Engineer: The surface this minibinder covers is a largely hydrophobic patch of helices and adjoining loops, fringed with polar and charged side chains, on an anti-sigma factor antagonist from Cyanophyceae.

The target sequence is: MSPNVTVVKPADILDNNKAVSFRRQIIEGAKQASMVLVDFSQVTFMDSSGLGALVLARKEVRNAGSQLYLCSLNHQLQMLFELTSMDQIFDIFTDQEEFKRQYLDPLG

The starting binder, 76 residues long, is: STEERIAAMNIEELKAEMAKQMPIIKKERAKFLDIMFNKLGLDSNETILDQVKKLVDPLLKYLMALKALKEKKAQQ

Backbone model:
């Protein structure tokens, strides 16, 4: 059957206005699947509220026994993640296809 | 707003802003990594969010200043 993954796809600006809903979507995904993939392809910017929601969501996903993955960061987000060392915290993929090749097609 | 304040800065002010934020970023990044690798299950959600804010806010100021600096130099 299909892999046990939920995809969460936020959009535009991840700020205080979207932080609670974003975190909630990830946590609900972790209840329904062993892997949650956050696709940032429609996100142009994040502030501290958005990143805080992501970090707390990671903690909660791991406490639930699930795994959290990210993909499709634009250049500005890549710089933000590298300079905060969030790239040491999260497993980040170029896009959904790279993720699927690694975790959903184990024979490659 | 912070974005408006930085947009109004001249080249020397932008360089000073970046120099001000970098030591803060380095200090707060070390604290953040210590929390995430050593203390995550012990610290409250409020403490974690506060540390993320302390790290990210000066970094965003630094990046805004860097972008503005590059734009002003390209116009020279």
């Amino acid at each position: 059957m299909s892999p046990n993954v939920t995809v969460v796809k936020p959009a535009d600006i991840l700020d205080n206005n979207k932080a609670v809903s974003f975190r909630r979507q990830i946590i609900e995904g972790a209840k329904q699947a062993s892997m949650v993939l956050v696709d940032f392809s429609q996100v142009t910017f994040m502030d501290s509220s958005g990143l805080g929601a992501l970090v707390l969501a990671r903690k909660e996903v791991r406490n639930a026994g699930s795994q959290l993955y990210l993909c499709s960061l634009n250049h500005q987000l890549q710089m933000l993640f590298e300079l905060t060392s969030m790239d040491q915290i999260f497993d980040i993929f170029t896009d959904q296809e790279e993720f699927k090749r690694q975790y959903l097609d184990p024979l490659g | 707003s912070t974005e408006e304040r930085i947009a109004a800065m001249n080249i020397e002010e932008l360089k000073a802003e970046m120099a001000k934020q970098m030591p803060i970023i380095k200090k707060e990044r070390a604290k953040f990594l210590d929390i995430m690798f050593n203390k995550l299950g012990l610290d409250s959600n409020e403490t974690i969010l506060d540390q993320v804010k302390k790290l990210v806010d000066p970094l965003l100021k630094y990046l805004m200043a860097l972008k503005a600096l590059k734009e002003k130099k390209a116009q020279q």

Analyst: Every structure and binding effect here is computed rather than measured, and may be mistaken. The binder lays its second and third helices across the target's Phe45 to Lys59 and Leu80 to Ile89 stretches. Each round makes a substitution in the binder and is compared with the running best, initially the starting design.

Engineer: What does lysine 53 to tyrosine do, in the third helix?

Analyst: The modelled interaction gets weaker, so lysine stays. Either side chain rests against target Ser48, and binder Leu63 even gains contact with target Met79 and Leu83. These contacts don't explain the loss.

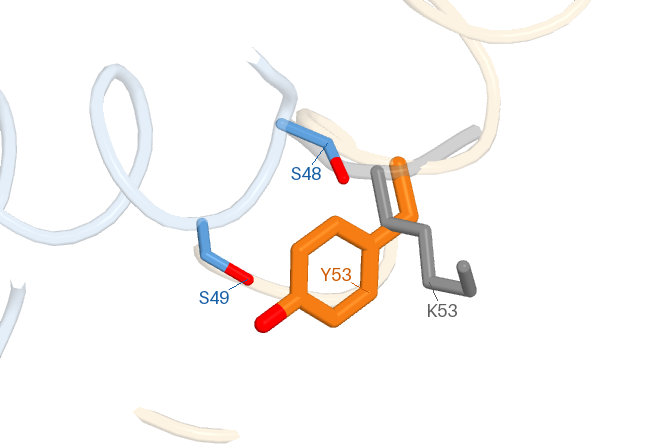
Lysine 53 to tyrosine, with the old side chain gray, the new one orange, and target Ser48 and Ser49 blue. Each close-up shows one of several predicted models, with close polar atoms joined by dashes; the discussion ignores those that don't recur across predictions.

Engineer: And asparagine 45 to aspartate, earlier in that helix?

Analyst: Predicted affinity is about the same, and asparagine stays. Both touch target Leu56. Aspartate trades a hydrogen bond to target Lys59 for salt bridges with Lys59 and Arg23, but repulsion from the target's nearby Glu60 may cancel the benefit.

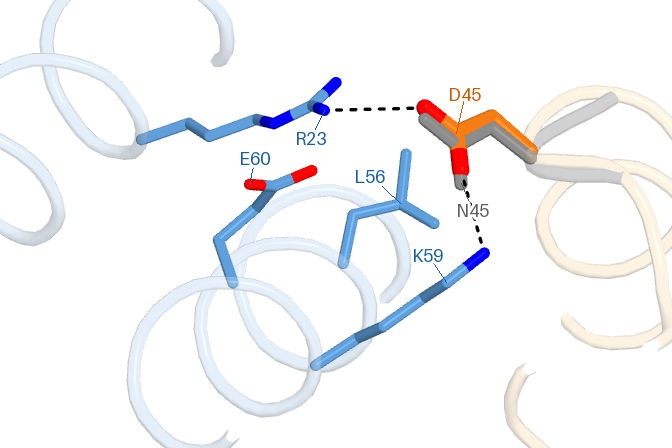
Asparagine 45 to aspartate, with target Arg23, Leu56, Lys59 and Glu60.

Engineer: What about aspartate 43 to valine, in the loop between those helices?

Analyst: The predicted effect is positive, and Val43 joins the running best. Old and new residues only graze target Lys59, so direct contacts don't account for it. Removing the charge might suit the loop's conformation, but that is conjecture.

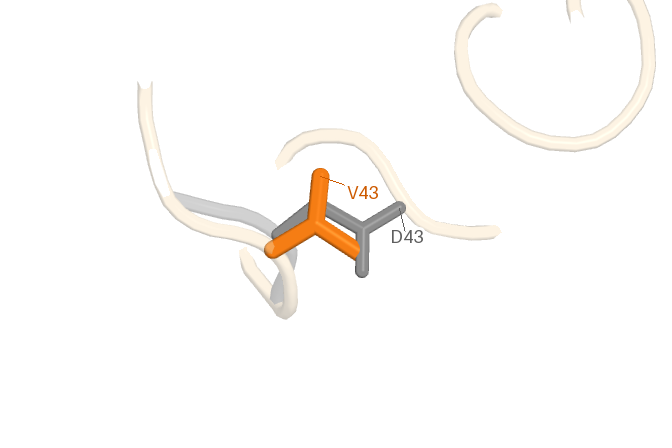
Aspartate 43 to valine, with no target residue near enough to draw.

Engineer: How does leucine 60 to isoleucine fare, in the third helix?

Analyst: It is predicted to be tolerated, without a gain, so leucine remains. Both isomers lie against target Phe45 and Asp47, suggesting that this target loop accepts either branching pattern.

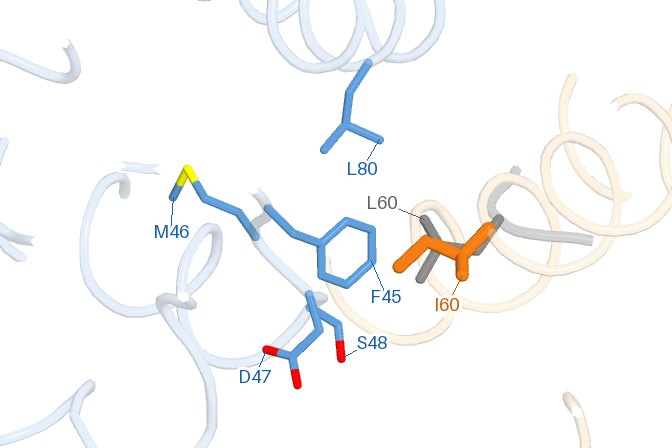
Leucine 60 to isoleucine, near target Phe45, Asp47 and Leu80.

Engineer: In the second helix, what comes of leucine 33 to valine?

Analyst: Predicted affinity hardly moves, and leucine is kept. Leucine sits against target Ser85, which the shorter valine scarcely reaches, so that contact probably contributes little.

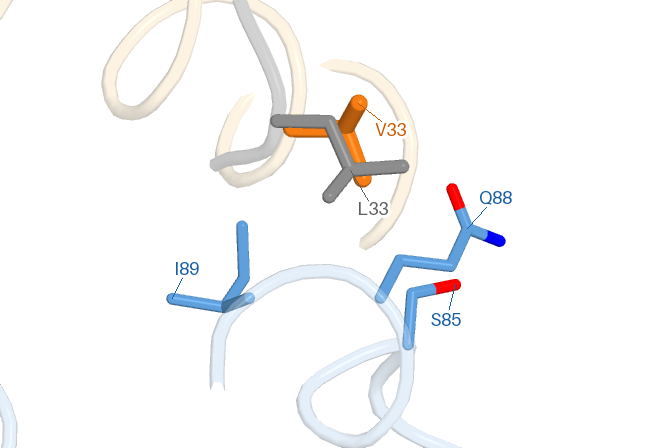
Leucine 33 to valine, beside target Ser85, Gln88 and Ile89.

Engineer: Back in the third helix, valine 56 to tyrosine?

Analyst: The predicted effect is neutral, so valine stays. Valine touches target Ser48 and Leu51. Tyrosine gives up Leu51, reaches the target's Met46, Asp47 and Leu80, and hydrogen bonds to the Met46 backbone, while binder Lys53 loses touch with target Ser48. The gains and losses may balance.

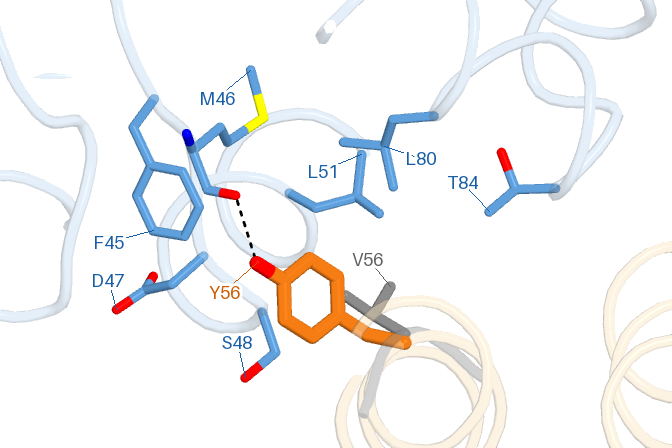
Valine 56 to tyrosine, among target Met46, Asp47, Ser48, Leu51 and Leu80.

Engineer: What about leucine 33 to isoleucine?

Analyst: The modelled interaction holds steady, and the substitution is set aside. Isoleucine preserves the contact with target Ser85. Taken with valine, this suggests that the exact aliphatic shape matters little here.

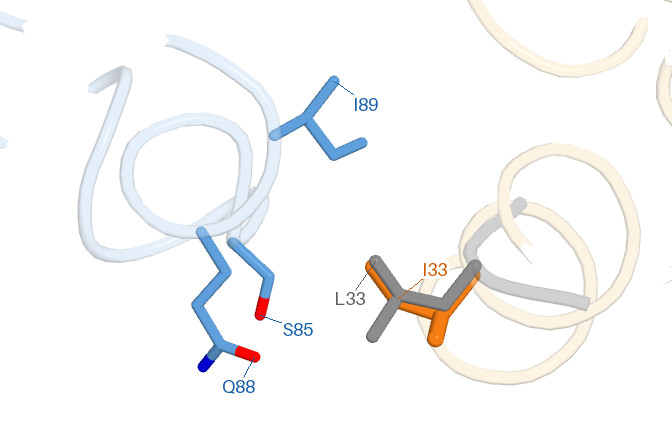
Leucine 33 to isoleucine, beside target Ser85, Gln88 and Ile89.

Engineer: A helical turn along, phenylalanine 37 to tyrosine?

Analyst: There is no real change in predicted affinity, so phenylalanine remains. Either ring leans on target Ile89, and tyrosine adds a hydrogen bond to the backbone of target Gln88. That bond may only repay the cost of displacing water.

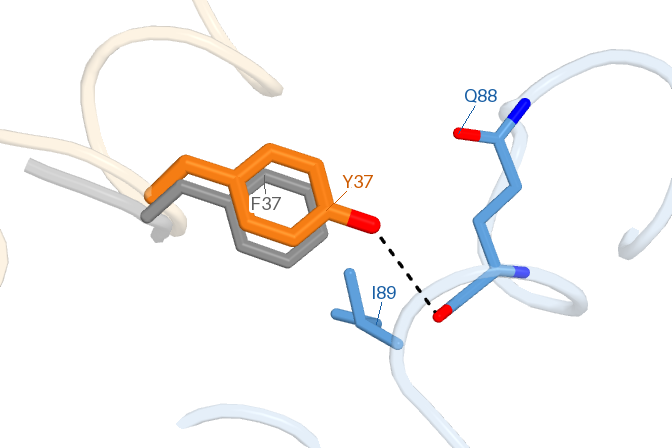
Phenylalanine 37 to tyrosine, with target Gln88 and Ile89.

Engineer: What happens with leucine 49 to glutamate, in the third helix?

Analyst: It is predicted to be tolerated, though it isn't carried forward. Leucine covers target Gly52 and Leu56, while glutamate keeps only Leu56. Perhaps its methylene groups supply enough packing while the charge stays in water.

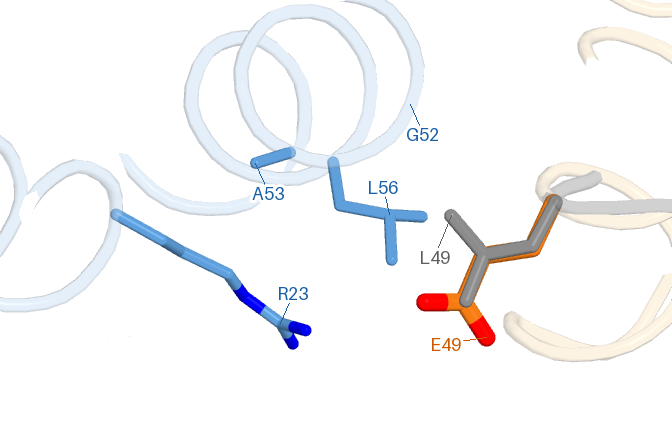
Leucine 49 to glutamate, near target Arg23, Gly52 and Leu56.

Engineer: And valine 52 to tyrosine, a turn further on?

Analyst: Predicted affinity is far lower, and valine stays. It nestles against target Leu51, Gly52 and Val55, where glycine's lack of a side chain lets helices approach closely. The tyrosine variant cannot be placed reliably on the target, so crowding is only an inference.

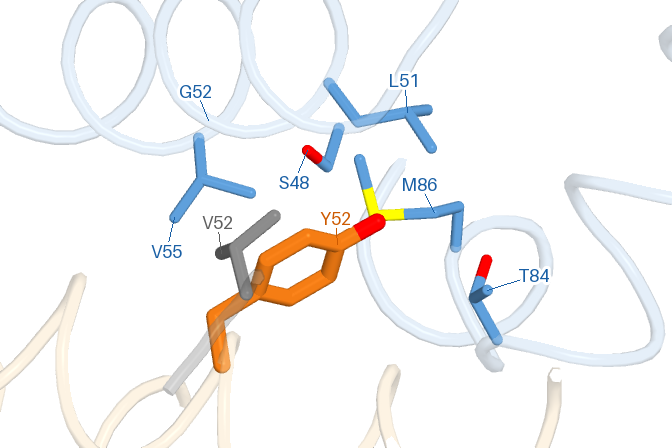
Valine 52 to tyrosine, with target Leu51, Gly52, Val55 and Met86.

Engineer: How does asparagine 45 to aspartate do now that the binder carries Val43?

Analyst: Again the predicted effect is neutral, and asparagine is retained. Salt bridges to target Arg23 and Lys59 replace the hydrogen bond as before, with target Glu60 still close. The loop substitution doesn't appear to alter that trade.

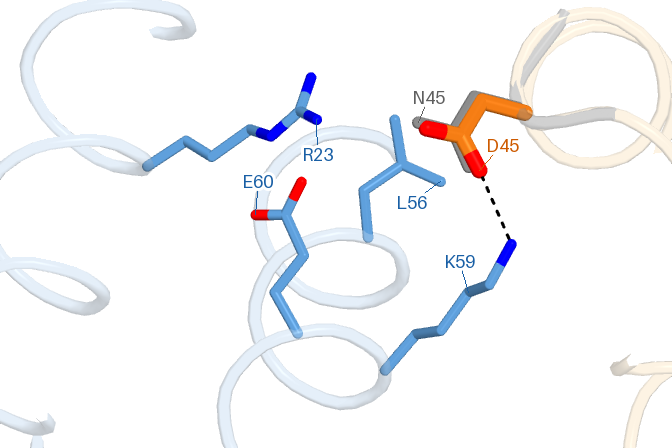
Asparagine 45 to aspartate, amid target Arg23, Leu56, Lys59 and Glu60.

Engineer: Further down the third helix, tyrosine 62 to phenylalanine?

Analyst: This round leaves the modelled interaction much as it was, so tyrosine stays. Neither ring makes lasting contact with the target in this design, which may be why the hydroxyl is dispensable.

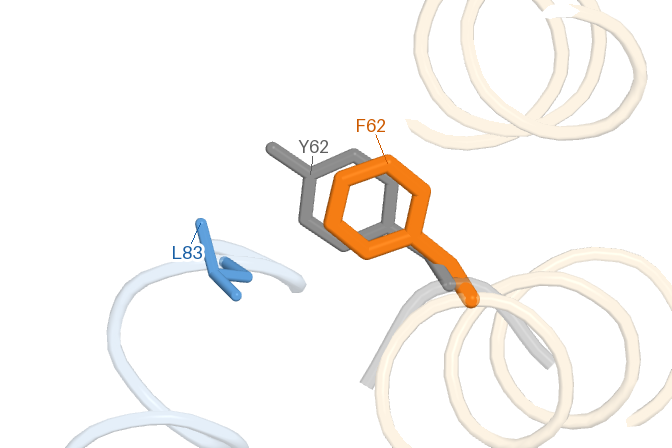
Tyrosine 62 to phenylalanine, with target Leu83.

Engineer: What does valine 52 to phenylalanine give?

Analyst: The modelled interaction gets much weaker, and the substitution is dropped. The ring keeps valine's contacts with target Leu51, Gly52 and Val55 and adds Met86, but touching more need not mean fitting better. As with tyrosine, its bulk probably strains a close approach between helices.

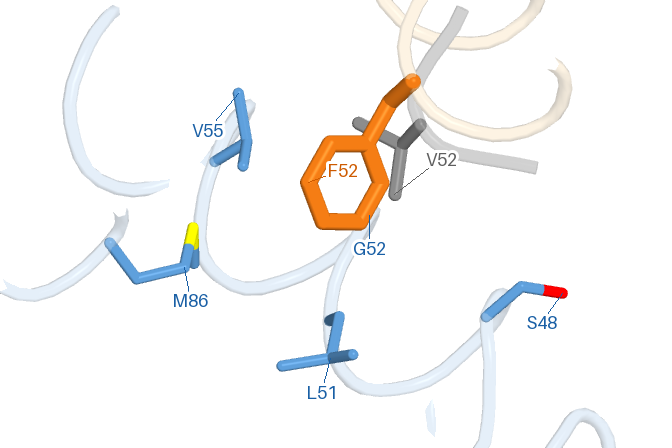
Valine 52 to phenylalanine, with target Leu51, Gly52, Val55 and Met86.

Engineer: And isoleucine 48 to lysine, in the same helix?

Analyst: The predicted effect is negative, so isoleucine remains. Lysine still touches target Leu56, but brings a positive charge close to target Lys59, which loses its hydrogen bond with binder Asn45. Repulsion is a likely cause.

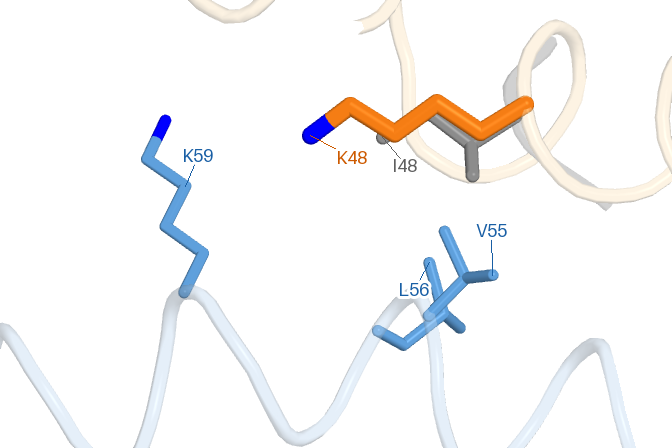
Isoleucine 48 to lysine, near target Val55, Leu56 and Lys59.

Engineer: What about valine 52 to alanine?

Analyst: It is predicted to be damaging, though less so than the aromatics, and valine stays. In place of valine's packing on target Leu51, Gly52 and Val55, alanine merely brushes Ser48 and Gly52. Binder Phe32 also loses target Ile89. Alanine seems to underfill a space that the rings overfill.

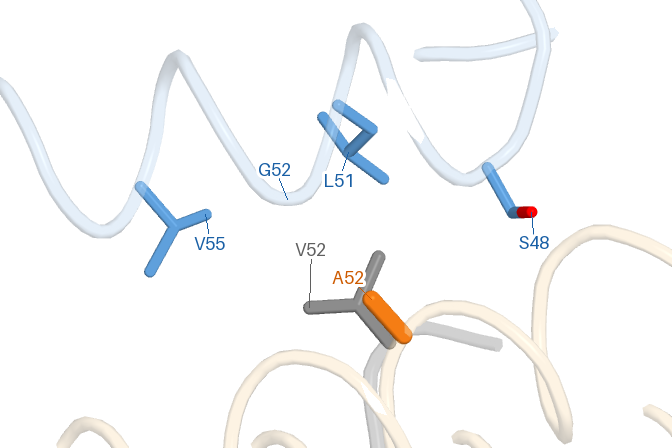
Valine 52 to alanine, with target Ser48, Leu51, Gly52 and Val55.

Engineer: In a loop near the binder's amino terminus, methionine 9 to phenylalanine?

Analyst: Predicted affinity is essentially unchanged, and methionine is kept. Neither residue has a persistent contact with the target, so the ring presumably has nothing to engage.

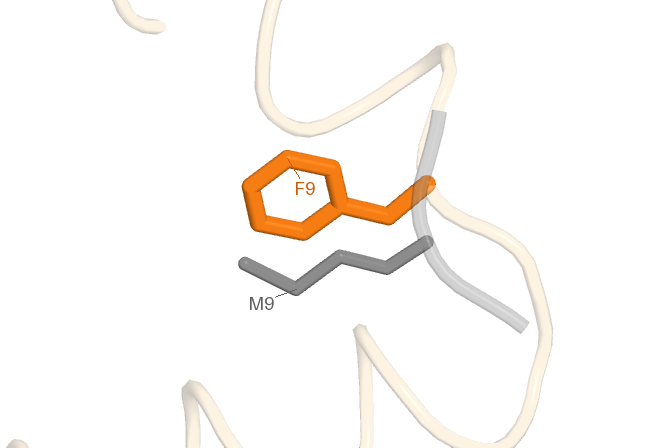
Methionine 9 to phenylalanine, with no target residue within drawing range.

Engineer: How does valine 56 to glutamine turn out?

Analyst: The predicted effect is strongly negative, so valine remains. Glutamine touches target Asp47 and Ser48 and hydrogen bonds to the Met46 and Ser48 backbone, but loses target Leu51. Tyrosine also loses Leu51 and is tolerated, so that alone can't be the reason. Its ring may supply replacement hydrophobic packing, whereas glutamine likely buries a polar amide at a cost its bonds don't repay.

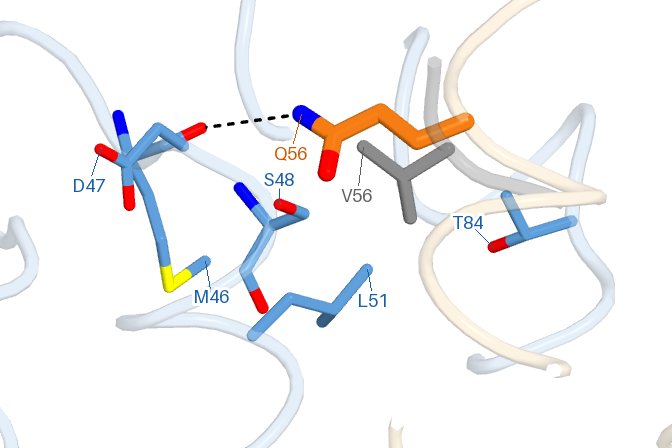
Valine 56 to glutamine, among target Met46, Asp47, Ser48 and Leu51.

Engineer: And leucine 59 to alanine, also in the third helix?

Analyst: Predicted affinity is higher, and Ala59 enters the running best. Leucine contacts target Leu80, Leu83 and Thr84, and alanine keeps only Leu83. However, binder Met22 and Ile25 now reach target Leu83, and binder Leu60 reaches target Leu80. The smaller side chain plausibly lets its neighbours settle closer.

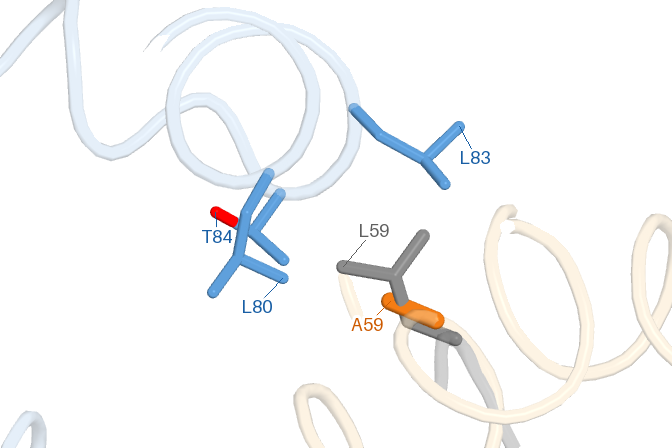
Leucine 59 to alanine, with target Leu80, Leu83 and Thr84.

Engineer: Which design ranks highest overall?

Analyst: The one combining aspartate 43 to valine with leucine 59 to alanine. Its predicted affinity is far higher than the starting design's, and its interface is modelled with confidence.

Its sequence is: STEERIAAMNIEELKAEMAKQMPIIKKERAKFLDIMFNKLGLVSNETILDQVKKLVDPALKYLMALKALKEKKAQQ

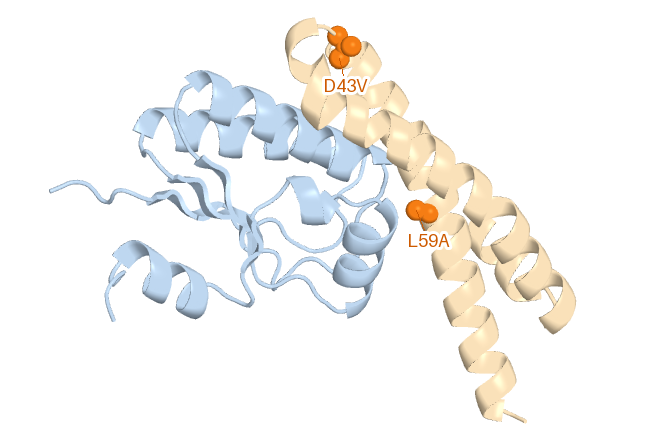
The whole final complex, with the target pale blue, the binder pale orange, and side chains that differ from the start as orange spheres.

Engineer: So what does this target want from a binder?

Analyst: The predictions favor a closely fitted hydrophobic face. At its centre, binder position 52 does best with valine against target Leu51, Gly52 and Val55, while position 56 accepts the nonpolar surface of valine or tyrosine. The binder's Phe32 and Met36 cover target Val55 and Ile89, though neither is varied here.

They also favor a small residue at binder position 59, with its neighbours gathered around target Leu83, and leucine or isoleucine at 60 against target Phe45. Binder Ile48 suits target Leu56, while the preference for binder Val43 and Lys53 remains unexplained. Binder positions 9, 33, 37, 45, 49 and 62 tolerate the alternatives tried.

In the binder, the predictions argue against aromatics or alanine at 52, glutamine at 56, tyrosine at 53, and a positive charge at 48 beside target Lys59. Added hydrogen bonds and salt bridges bring no predicted gain in these variants, so side-chain size and fit look like the better guide.